# Designing a nanobody against a STAS domain-containing protein

The target is a STAS domain-containing protein from an Acidobacteriota bacterium.

Target sequence: MLKVTVERGDRVTTIKLEGKLSGPWVDEAAKVWSDVVGGTAAKDVVVDLSGVTFIDKEGKKLLGQMLGQGAQLRDGRLMTRYIINQLVQEAKDSQKKGA

Starting nanobody, numbered sequentially along the chain: EVQLVESGGGLVQPGGSLRLSCAASGRTDGILEMAWFRQAPGQEREFVAGINAGEGTTLYADSVRGRFTNSRDNSKNTLYLQMNSLRAEDTAVYYCAAAVRDEDDPDDENNHTEYWGQGTLVTVSS

The two are predicted to dock like this:
Amino acid sequence: MLKVTVERGDRVTTIKLEGKLSGPWVDEAAKVWSDVVGGTAAKDVVVDLSGVTFIDKEGKKLLGQMLGQGAQLRDGRLMTRYIINQLVQEAKDSQKKGA
Amino acid sequence: EVQLVESGGGLVQPGGSLRLSCAASGRTDGILEMAWFRQAPGQEREFVAGINAGEGTTLYADSVRGRFTNSRDNSKNTLYLQMNSLRAEDTAVYYCAAAVRDEDDPDDENNHTEYWGQGTLVTVSS
């Protein structure tokens, strides 16, 4: 189960995720993401992962898309923090290859 | 509060093996995740391996995948790291860490505190 909360601030919109980013819940998070970036530049979005307990393969793909569009991922726990670091490295590797 | 005590470090030859243990005590029912980190001289502390306390899902750093195995004995609240095929670059102080649900708000999964052990030294040298 995943709870998704959007907190719109003056300069930053925060998408807060709580629970498991896995299975059908990845689709729900993706819908919220699409809605938010339809009205707010991704560079002004922070995705708060402090409440995330599990991320499956599809969840990791979604976070990679958010990061690739310019969002900031932060406040992950021990394992989630490593996943964030991997996604950042993958983005650098993609830019290195060009396109 | 949670206390973490690492053990099992030592001197080993390249290609050798060691098994590290991390005994957790205190409010261990609030542990959400446990992980191993390591820090070599002059470097930042880096993630090695982690395990989710609920589902037991594990994650390994690319540098140790296939050589290290992380496991947890929930009945003893002990995290293990089996290190095989050790290399000189594995030399570091190894730290156990736990993310623990905050006591003041046990129903809020966004609130957690990280606790760290004092570390155990692993030296891989010819």
């Amino acid at each position: 189960m995943l709870k998704v909360t959007v907190e719109r601030g003056d300069r930053v919109t925060t998408i807060k995720l709580e629970g498991k980013l896995s299975g059908p819940w990845v689709d729900e998070a993706a819908k919220v993401w699409s809605d938010v970036v339809g009205g707010t530049a991704a560079k002004d979005v922070v995705v708060d992962l402090s409440g995330v307990t599990f991320i499956d393969k599809e969840g990791k793909k979604l976070l990679g898309q958010m990061l690739g569009q310019g969002a900031q991922l932060r406040d992950g726990r021990l394992m989630t923090r490593y996943i964030i670091n991997q996604l950042v490295q993958e983005a650098k590797d993609s830019q290195k290859k060009g396109a | 509060e949670v206390q973490l005590v690492e053990s099992g470090g030592g001197l080993v030859q390249p290609g050798g093996s060691l098994r590290l243990s991390c005994a957790a005590s205190g409010r261990t029912d609030g542990i959400l995740e446990m992980a191993w980190f390591r820090q070599a001289p002059g470097q930042e502390r880096e993630f090695v391996a982690g395990i989710n306390a609920g589902e037991g899902t594990t994650l390994y750093a690319d540098s140790v995948r296939g050589r290290f195995t992380n496991s947890r004995d929930n009945s003893k609240n002990t995290l293990y790291l089996q290190m095989n095929s050790l290399r000189a670059e594995d030399t570091a102080v190894y730290y156990c860490a736990a993310a623990v649900r905050d006591e003041d708000d046990p129903d809020d999964e966004n609130n957690h505190t990280e606790y760290w052990g004092q570390g155990t030294l692993v030296t891989v040298s010819s």

All structures and binding outcomes here are computed, not measured.

## L59Y

What happens when tyrosine replaces L59 in the nanobody's CDR2 loop?

Prediction: The mutant binds more weakly. In the parent sequence, L59 nestles against M79, Y82 and I83 on a target helix. Tyrosine may be too bulky or polar for this greasy patch, though the mutant yields no reliable pose to check. L59 stays.

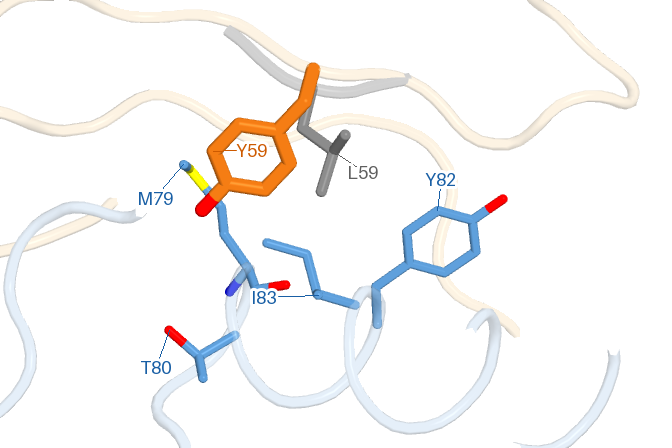
L59Y overlaid on the parent's pose near target M79, Y82 and I83, with the old side chain gray, the new one orange and target residues blue. Each close-up shows one of several predicted models, with close polar atoms joined by dashes; the text follows the consensus of the predictions, so the two can differ.

## T57Y/A99M

How does the binder fare with larger side chains at 57 in CDR2 and 99 in CDR3?

Prediction: Computed binding goes up. Y57 keeps threonine's contact with target F54 and also lies against K20. M99 reaches target R77 as well as L78, which alanine already touched. Binder L32 and A97 lose contacts, but the added packing, including against the hydrocarbon stems of lysine and arginine, plausibly outweighs that. Both edits enter the parent sequence.

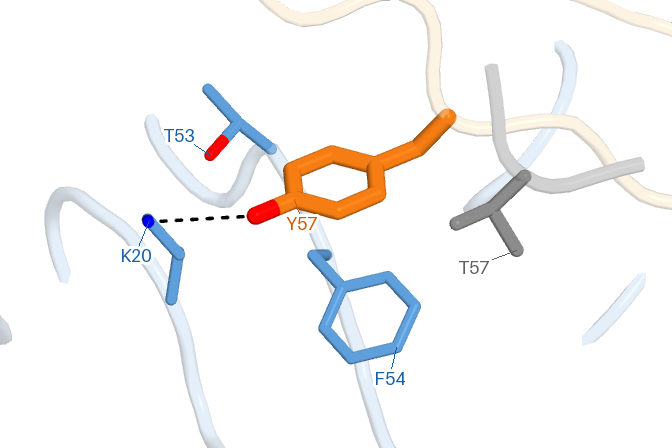
T57Y beside target K20, T53 and F54.

## N111S/H112Y

What comes of changing two neighbors in CDR3?

Prediction: This pair boosts binding. H112 only grazed target S50 and G76, whereas Y112 hydrogen bonds to the S50 backbone and rests on G76 and R77. Nearby, binder N110 gains a hydrogen bond to target E18 and contact with G51. Position 111 has no steady contact before or after, so tyrosine is the likelier contributor, though it is not tested alone. Both edits are carried forward.

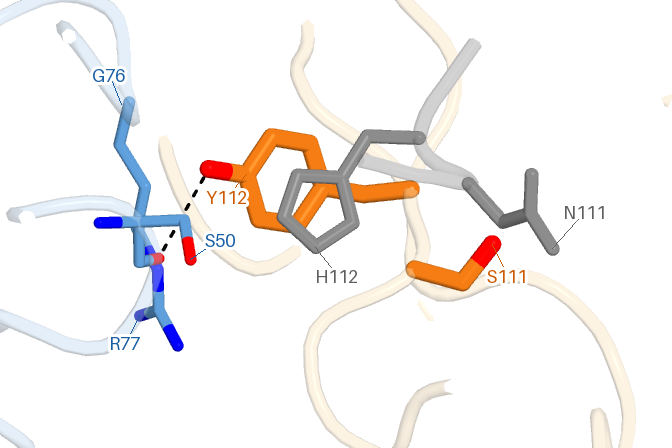
H112Y and N111S with target S50, G76 and R77.

## I51F/Y112F

What does phenylalanine do at both 51 in CDR2 and 112 in CDR3?

Prediction: Binding is diminished. F112 still sits on target G76 and R77 but lacks the hydroxyl that bonded to the S50 backbone. F51, like isoleucine, just brushes target M79. Other CDR2 contacts shift, with new hydrogen bonds to target T53 and the loss of binder Y57's bond to K20. Either edit could be responsible, and neither is kept.

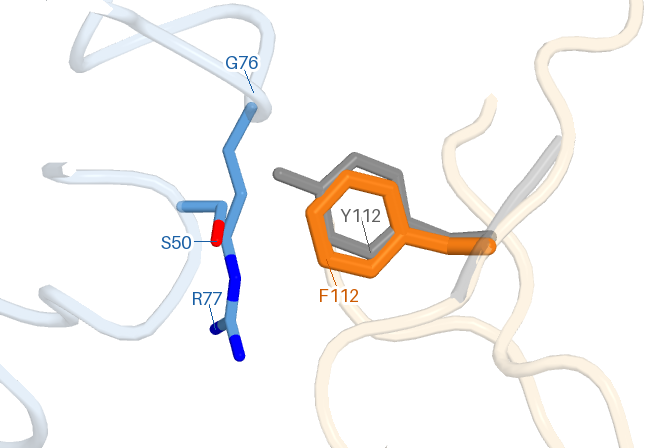
Y112F near target S50, G76 and R77.

## Y57T

What if binder position 57 alone returns to threonine?

Prediction: Computed binding goes down. In the current parent sequence, Y57 both packs against and hydrogen bonds to target K20, while also touching F54. Threonine retains only F54. This reversal isolates tyrosine's benefit, which probably comes from its greater reach across the target surface. Y57 stays.

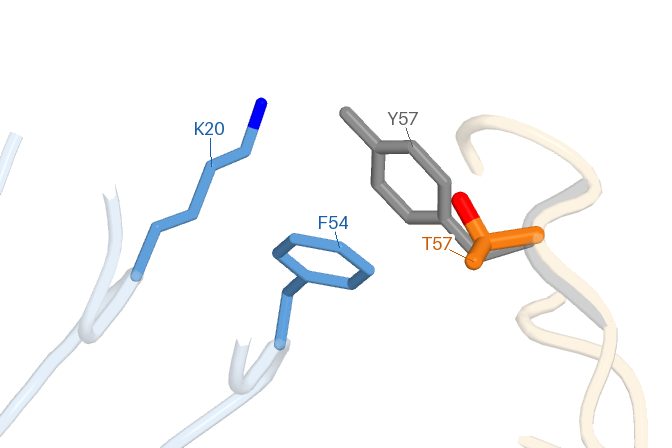
Y57T next to target K20 and F54.

## L59F/M99V

How does a ring at binder position 59 combine with a shorter, branched residue at 99?

Prediction: The mutant binds much more weakly. F59 holds on to target M79 and I83 but loses Y82, and V99 touches L78 without reaching R77. Binder N110 also slips off target S50 and G51. Both replacements are hydrophobic, which suggests that shape matters as well as greasiness. The parent sequence is unchanged.

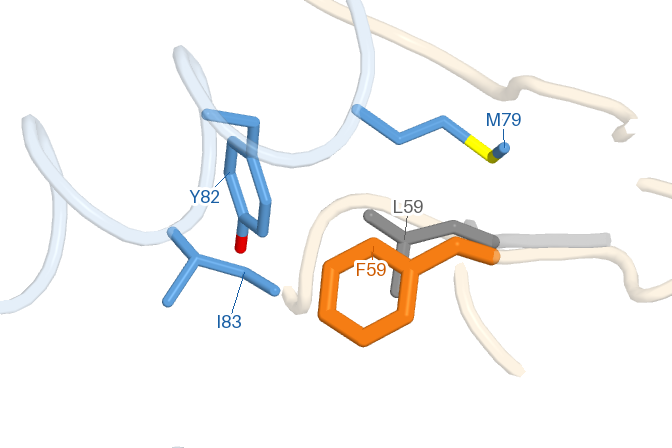
L59F with target M79, Y82 and I83.

## E33D/N52Y

What follows from shortening the acid at 33 in CDR1 and placing tyrosine at 52 in CDR2?

Prediction: These edits diminish binding. E33 packs against target R77 and M79 and hydrogen bonds to the backbone of L78 and M79. D33 still touches L78 and M79 but makes no such bonds, presumably because it is too short. Y52 covers target T53, F54 and M79, where asparagine made only glancing contact, yet the pair is a net loss and is dropped.

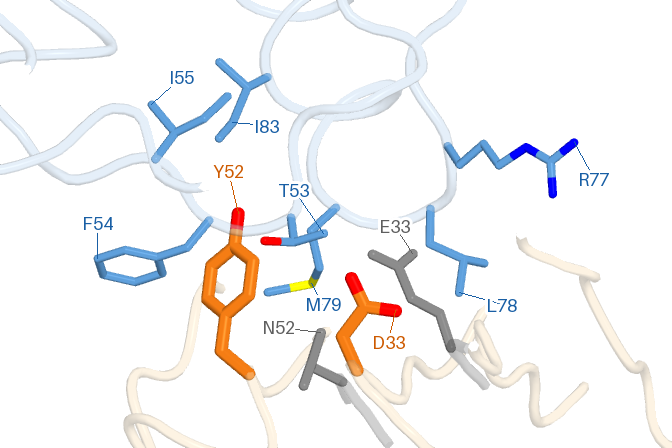
E33D and N52Y among target T53, F54, R77, L78 and M79.

## M99L/Y112D

How do leucine at 99 and aspartate at 112 affect CDR3?

Prediction: Computed binding falls. L99 preserves methionine's contacts with target R77 and L78. D112, however, scarcely reaches R77 and gives up G76 and the S50 backbone bond, while binder N110 loses target E18, S50 and G51. The contacts point to position 112, where an acid seems a poor substitute for the ring despite the nearby arginine. Neither edit is retained.

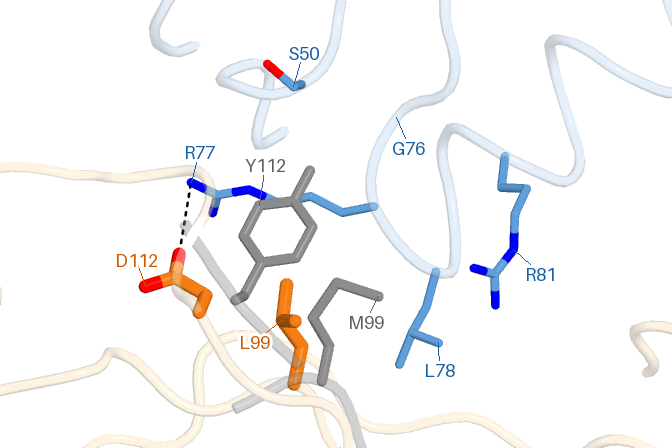
M99L and Y112D near target S50, G76, R77 and L78.

## N52F/E55Y

What is the effect of two more aromatic residues in CDR2?

Prediction: Binding is sharply diminished. In the parent sequence, N52 lightly touches target T53 and M79, and E55 forms a salt bridge with K20. Tyrosine cannot supply that charge, and two rings may crowd the loop, but with no dependable pose these remain guesses. The parent sequence stands.

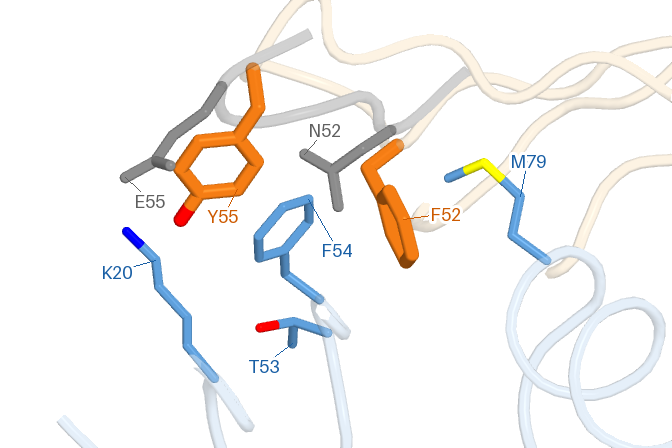
N52F and E55Y overlaid on the parent's pose, near target K20, T53, F54 and M79.

## Y57H

How does histidine compare with tyrosine at binder position 57?

Prediction: Binding is about the same. H57 touches target F54 but loses K20, and elsewhere binder D62 gains a hydrogen bond to target Q86. Threonine also lacked the K20 contacts and fared worse, so those cannot be the whole explanation. A ring against F54 may be what counts. With no clear gain, Y57 remains.

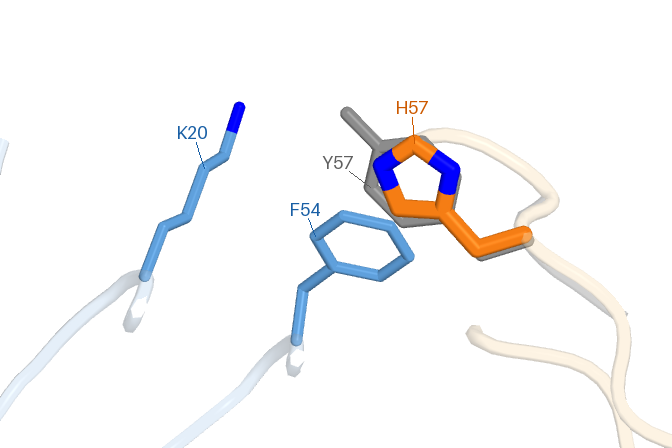
Y57H alongside target K20 and F54.

## L59P/M99L

What happens with proline at binder position 59 and leucine at 99?

Prediction: Computed binding drops steeply. L99 again keeps target R77 and L78, but P59 touches only M79, abandoning Y82 and I83. Binder E55 and Y57 also lose their polar links to target K20. Proline is the likelier cause, since it shortens the side chain and constrains the backbone. Both edits are discarded.

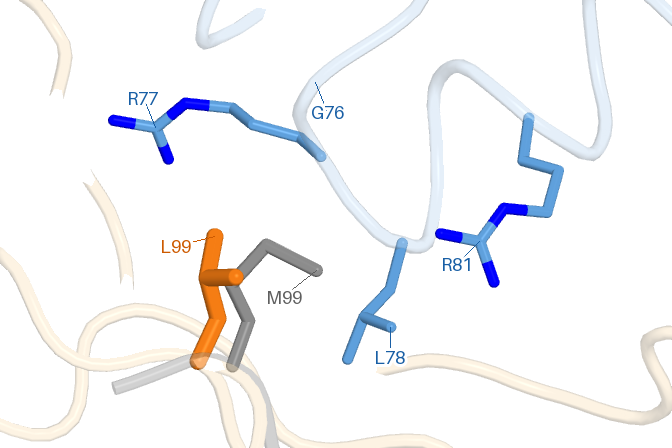
M99L with target G76, R77, L78 and R81.

## Y112E/E114I

What if CDR3 gains a glutamate at 112 and trades the one at 114 for isoleucine?

Prediction: The mutant binds more weakly. It also adopts a different pose. E112 takes over the salt bridge to target R81 from E114, but sits near the like-charged D75 and loses tyrosine's contacts with S50, G76 and R77. I114 lies against target L78, R81 and Y82, which apparently does not compensate. The parent sequence is kept.

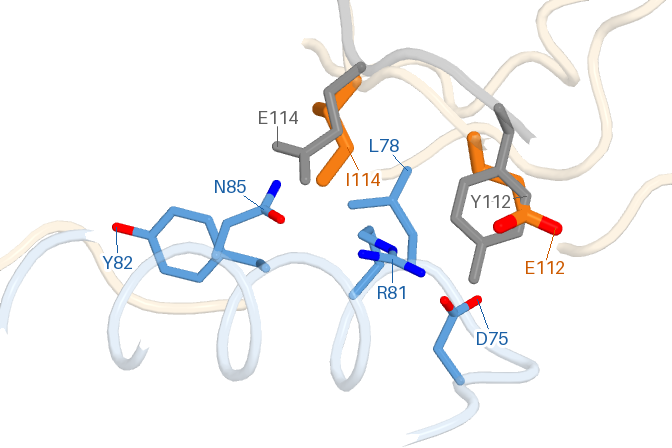
Y112E and E114I near target D75, L78, R81 and Y82, with the old binder overlaid on the new pose.

## L59T

How does a small, polar threonine do at binder position 59?

Prediction: This edit greatly diminishes binding. T59 reaches target M79 but neither Y82 nor I83, and in CDR3, N110 and Y112 lose some packing too. Together with the tyrosine, phenylalanine and proline mutants, this suggests that the helix patch suits leucine's particular size and shape. L59 stays.

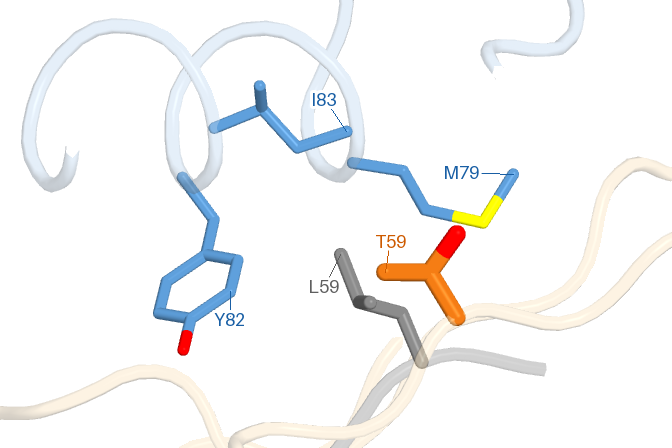
L59T facing target M79, Y82 and I83.

## I51L/E114N

What results from leucine at 51 in CDR2 and a neutral asparagine at 114 in CDR3?

Prediction: Computed binding goes far down. In the parent sequence, I51 hardly touches target M79, while E114 pairs with the positive charge of R81. Removing that salt bridge is a plausible cause, but no trustworthy pose emerges, and an effect of L51 on the nanobody's fold cannot be excluded. Neither edit is adopted.

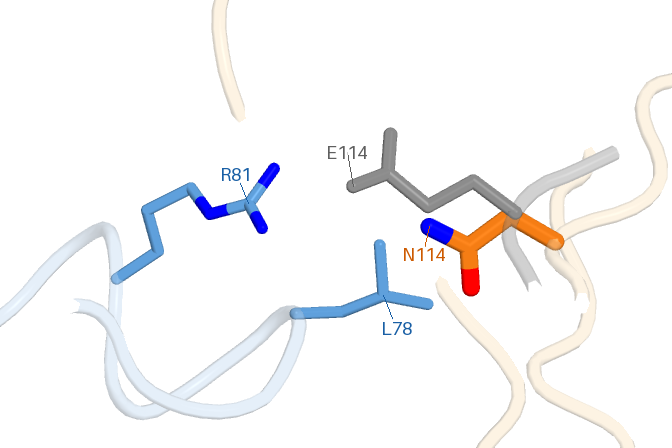
E114N near target L78 and R81.

## E33V/A97V

How does valine fare at both 33 in CDR1 and 97 in CDR3?

Prediction: The mutant binds far more weakly. Valine's side chain cannot make E33's hydrogen bonds to the backbone of target L78 and M79. At 97, where alanine just skims L78, it may add unwelcome bulk. The pose is too uncertain to confirm either idea, and the parent sequence carries on.

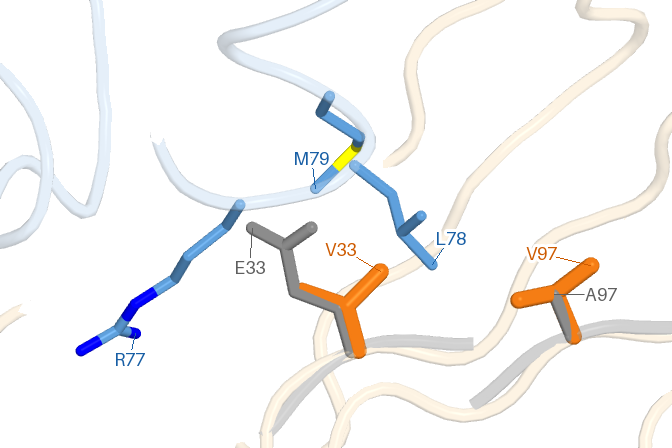
E33V and A97V overlaid on the parent's pose, by target R77, L78 and M79.

## T113I

What does isoleucine do in place of T113 in CDR3?

Prediction: Computed binding rises. Neither residue steadily touches the target, so direct contacts do not explain the result. Binder Y112 gains a hydrogen bond to target R77, and binder D62 gains one to Q86, hinting at an indirect effect on how the nanobody sits. I113 joins the parent sequence.

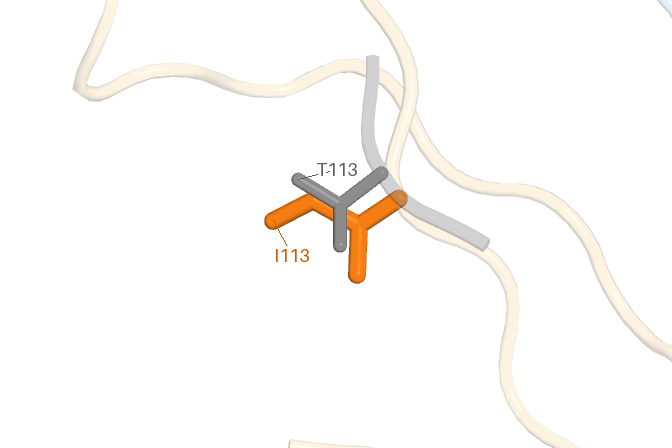
T113I, with no target residue close enough to be drawn.

## E33W

What happens when tryptophan replaces E33 in CDR1?

Prediction: Binding is greatly diminished, and no convincing pose is found. The large ring cannot reproduce glutamate's bonds to the backbone of target L78 and M79. The earlier aspartate and valine mutants carried second edits, but this one isolates position 33 and supports a need for glutamate's reach and hydrogen-bond acceptors. E33 stays.

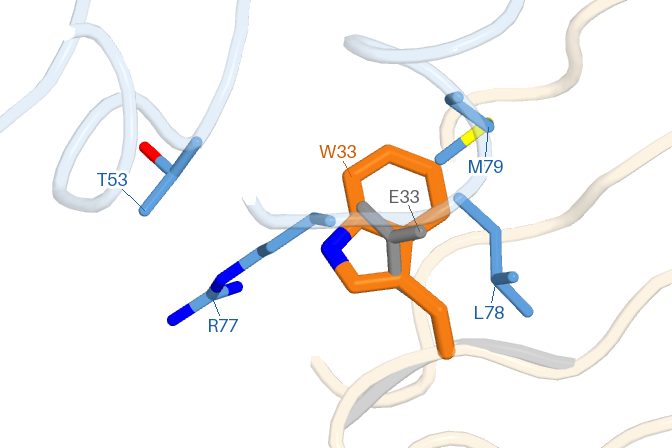
E33W overlaid on the parent's pose, near target T53, R77, L78 and M79.

## The final design

The best design carries T57Y/A99M/N111S/H112Y/T113I. It is predicted to bind much more tightly than the starting nanobody, with a confidently modelled interface.

Final sequence: EVQLVESGGGLVQPGGSLRLSCAASGRTDGILEMAWFRQAPGQEREFVAGINAGEGYTLYADSVRGRFTNSRDNSKNTLYLQMNSLRAEDTAVYYCAAMVRDEDDPDDENSYIEYWGQGTLVTVSS

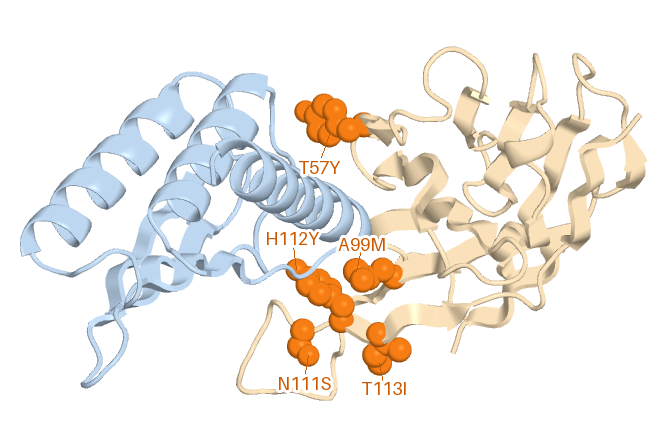
The final complex, with the target pale blue, the binder pale orange and side chains that differ from the start as orange spheres.

## What this target wants from a binder

The predictions favor a binder that grips target R77 and the helix running from L78 to Q86. Binder E33 hydrogen bonds to the exposed backbone at the start of that helix, and L59 fits against M79, Y82 and I83. Framework residues F37 and F47 add hydrophobic packing, and M99 spans target R77 and L78. Leucine makes the same contacts at 99 but appears only in mutants predicted to bind more weakly.

Around this core, the predictions favor a ring at binder position 57, either tyrosine or histidine, against target F54. Tyrosine at 112 combines packing with a bond to the target's S50 backbone, and isoleucine at 113 seems to help indirectly. Binder E55 and E114 complement target K20 and R81, although their removal was only tested alongside other edits.

Every mutant that replaces binder E33, L59 or Y112 lowers computed binding. The predictions argue against larger or smaller residues at 33 and 59, acids at 112, and trading hydrogen bonds or salt bridges for bulk alone.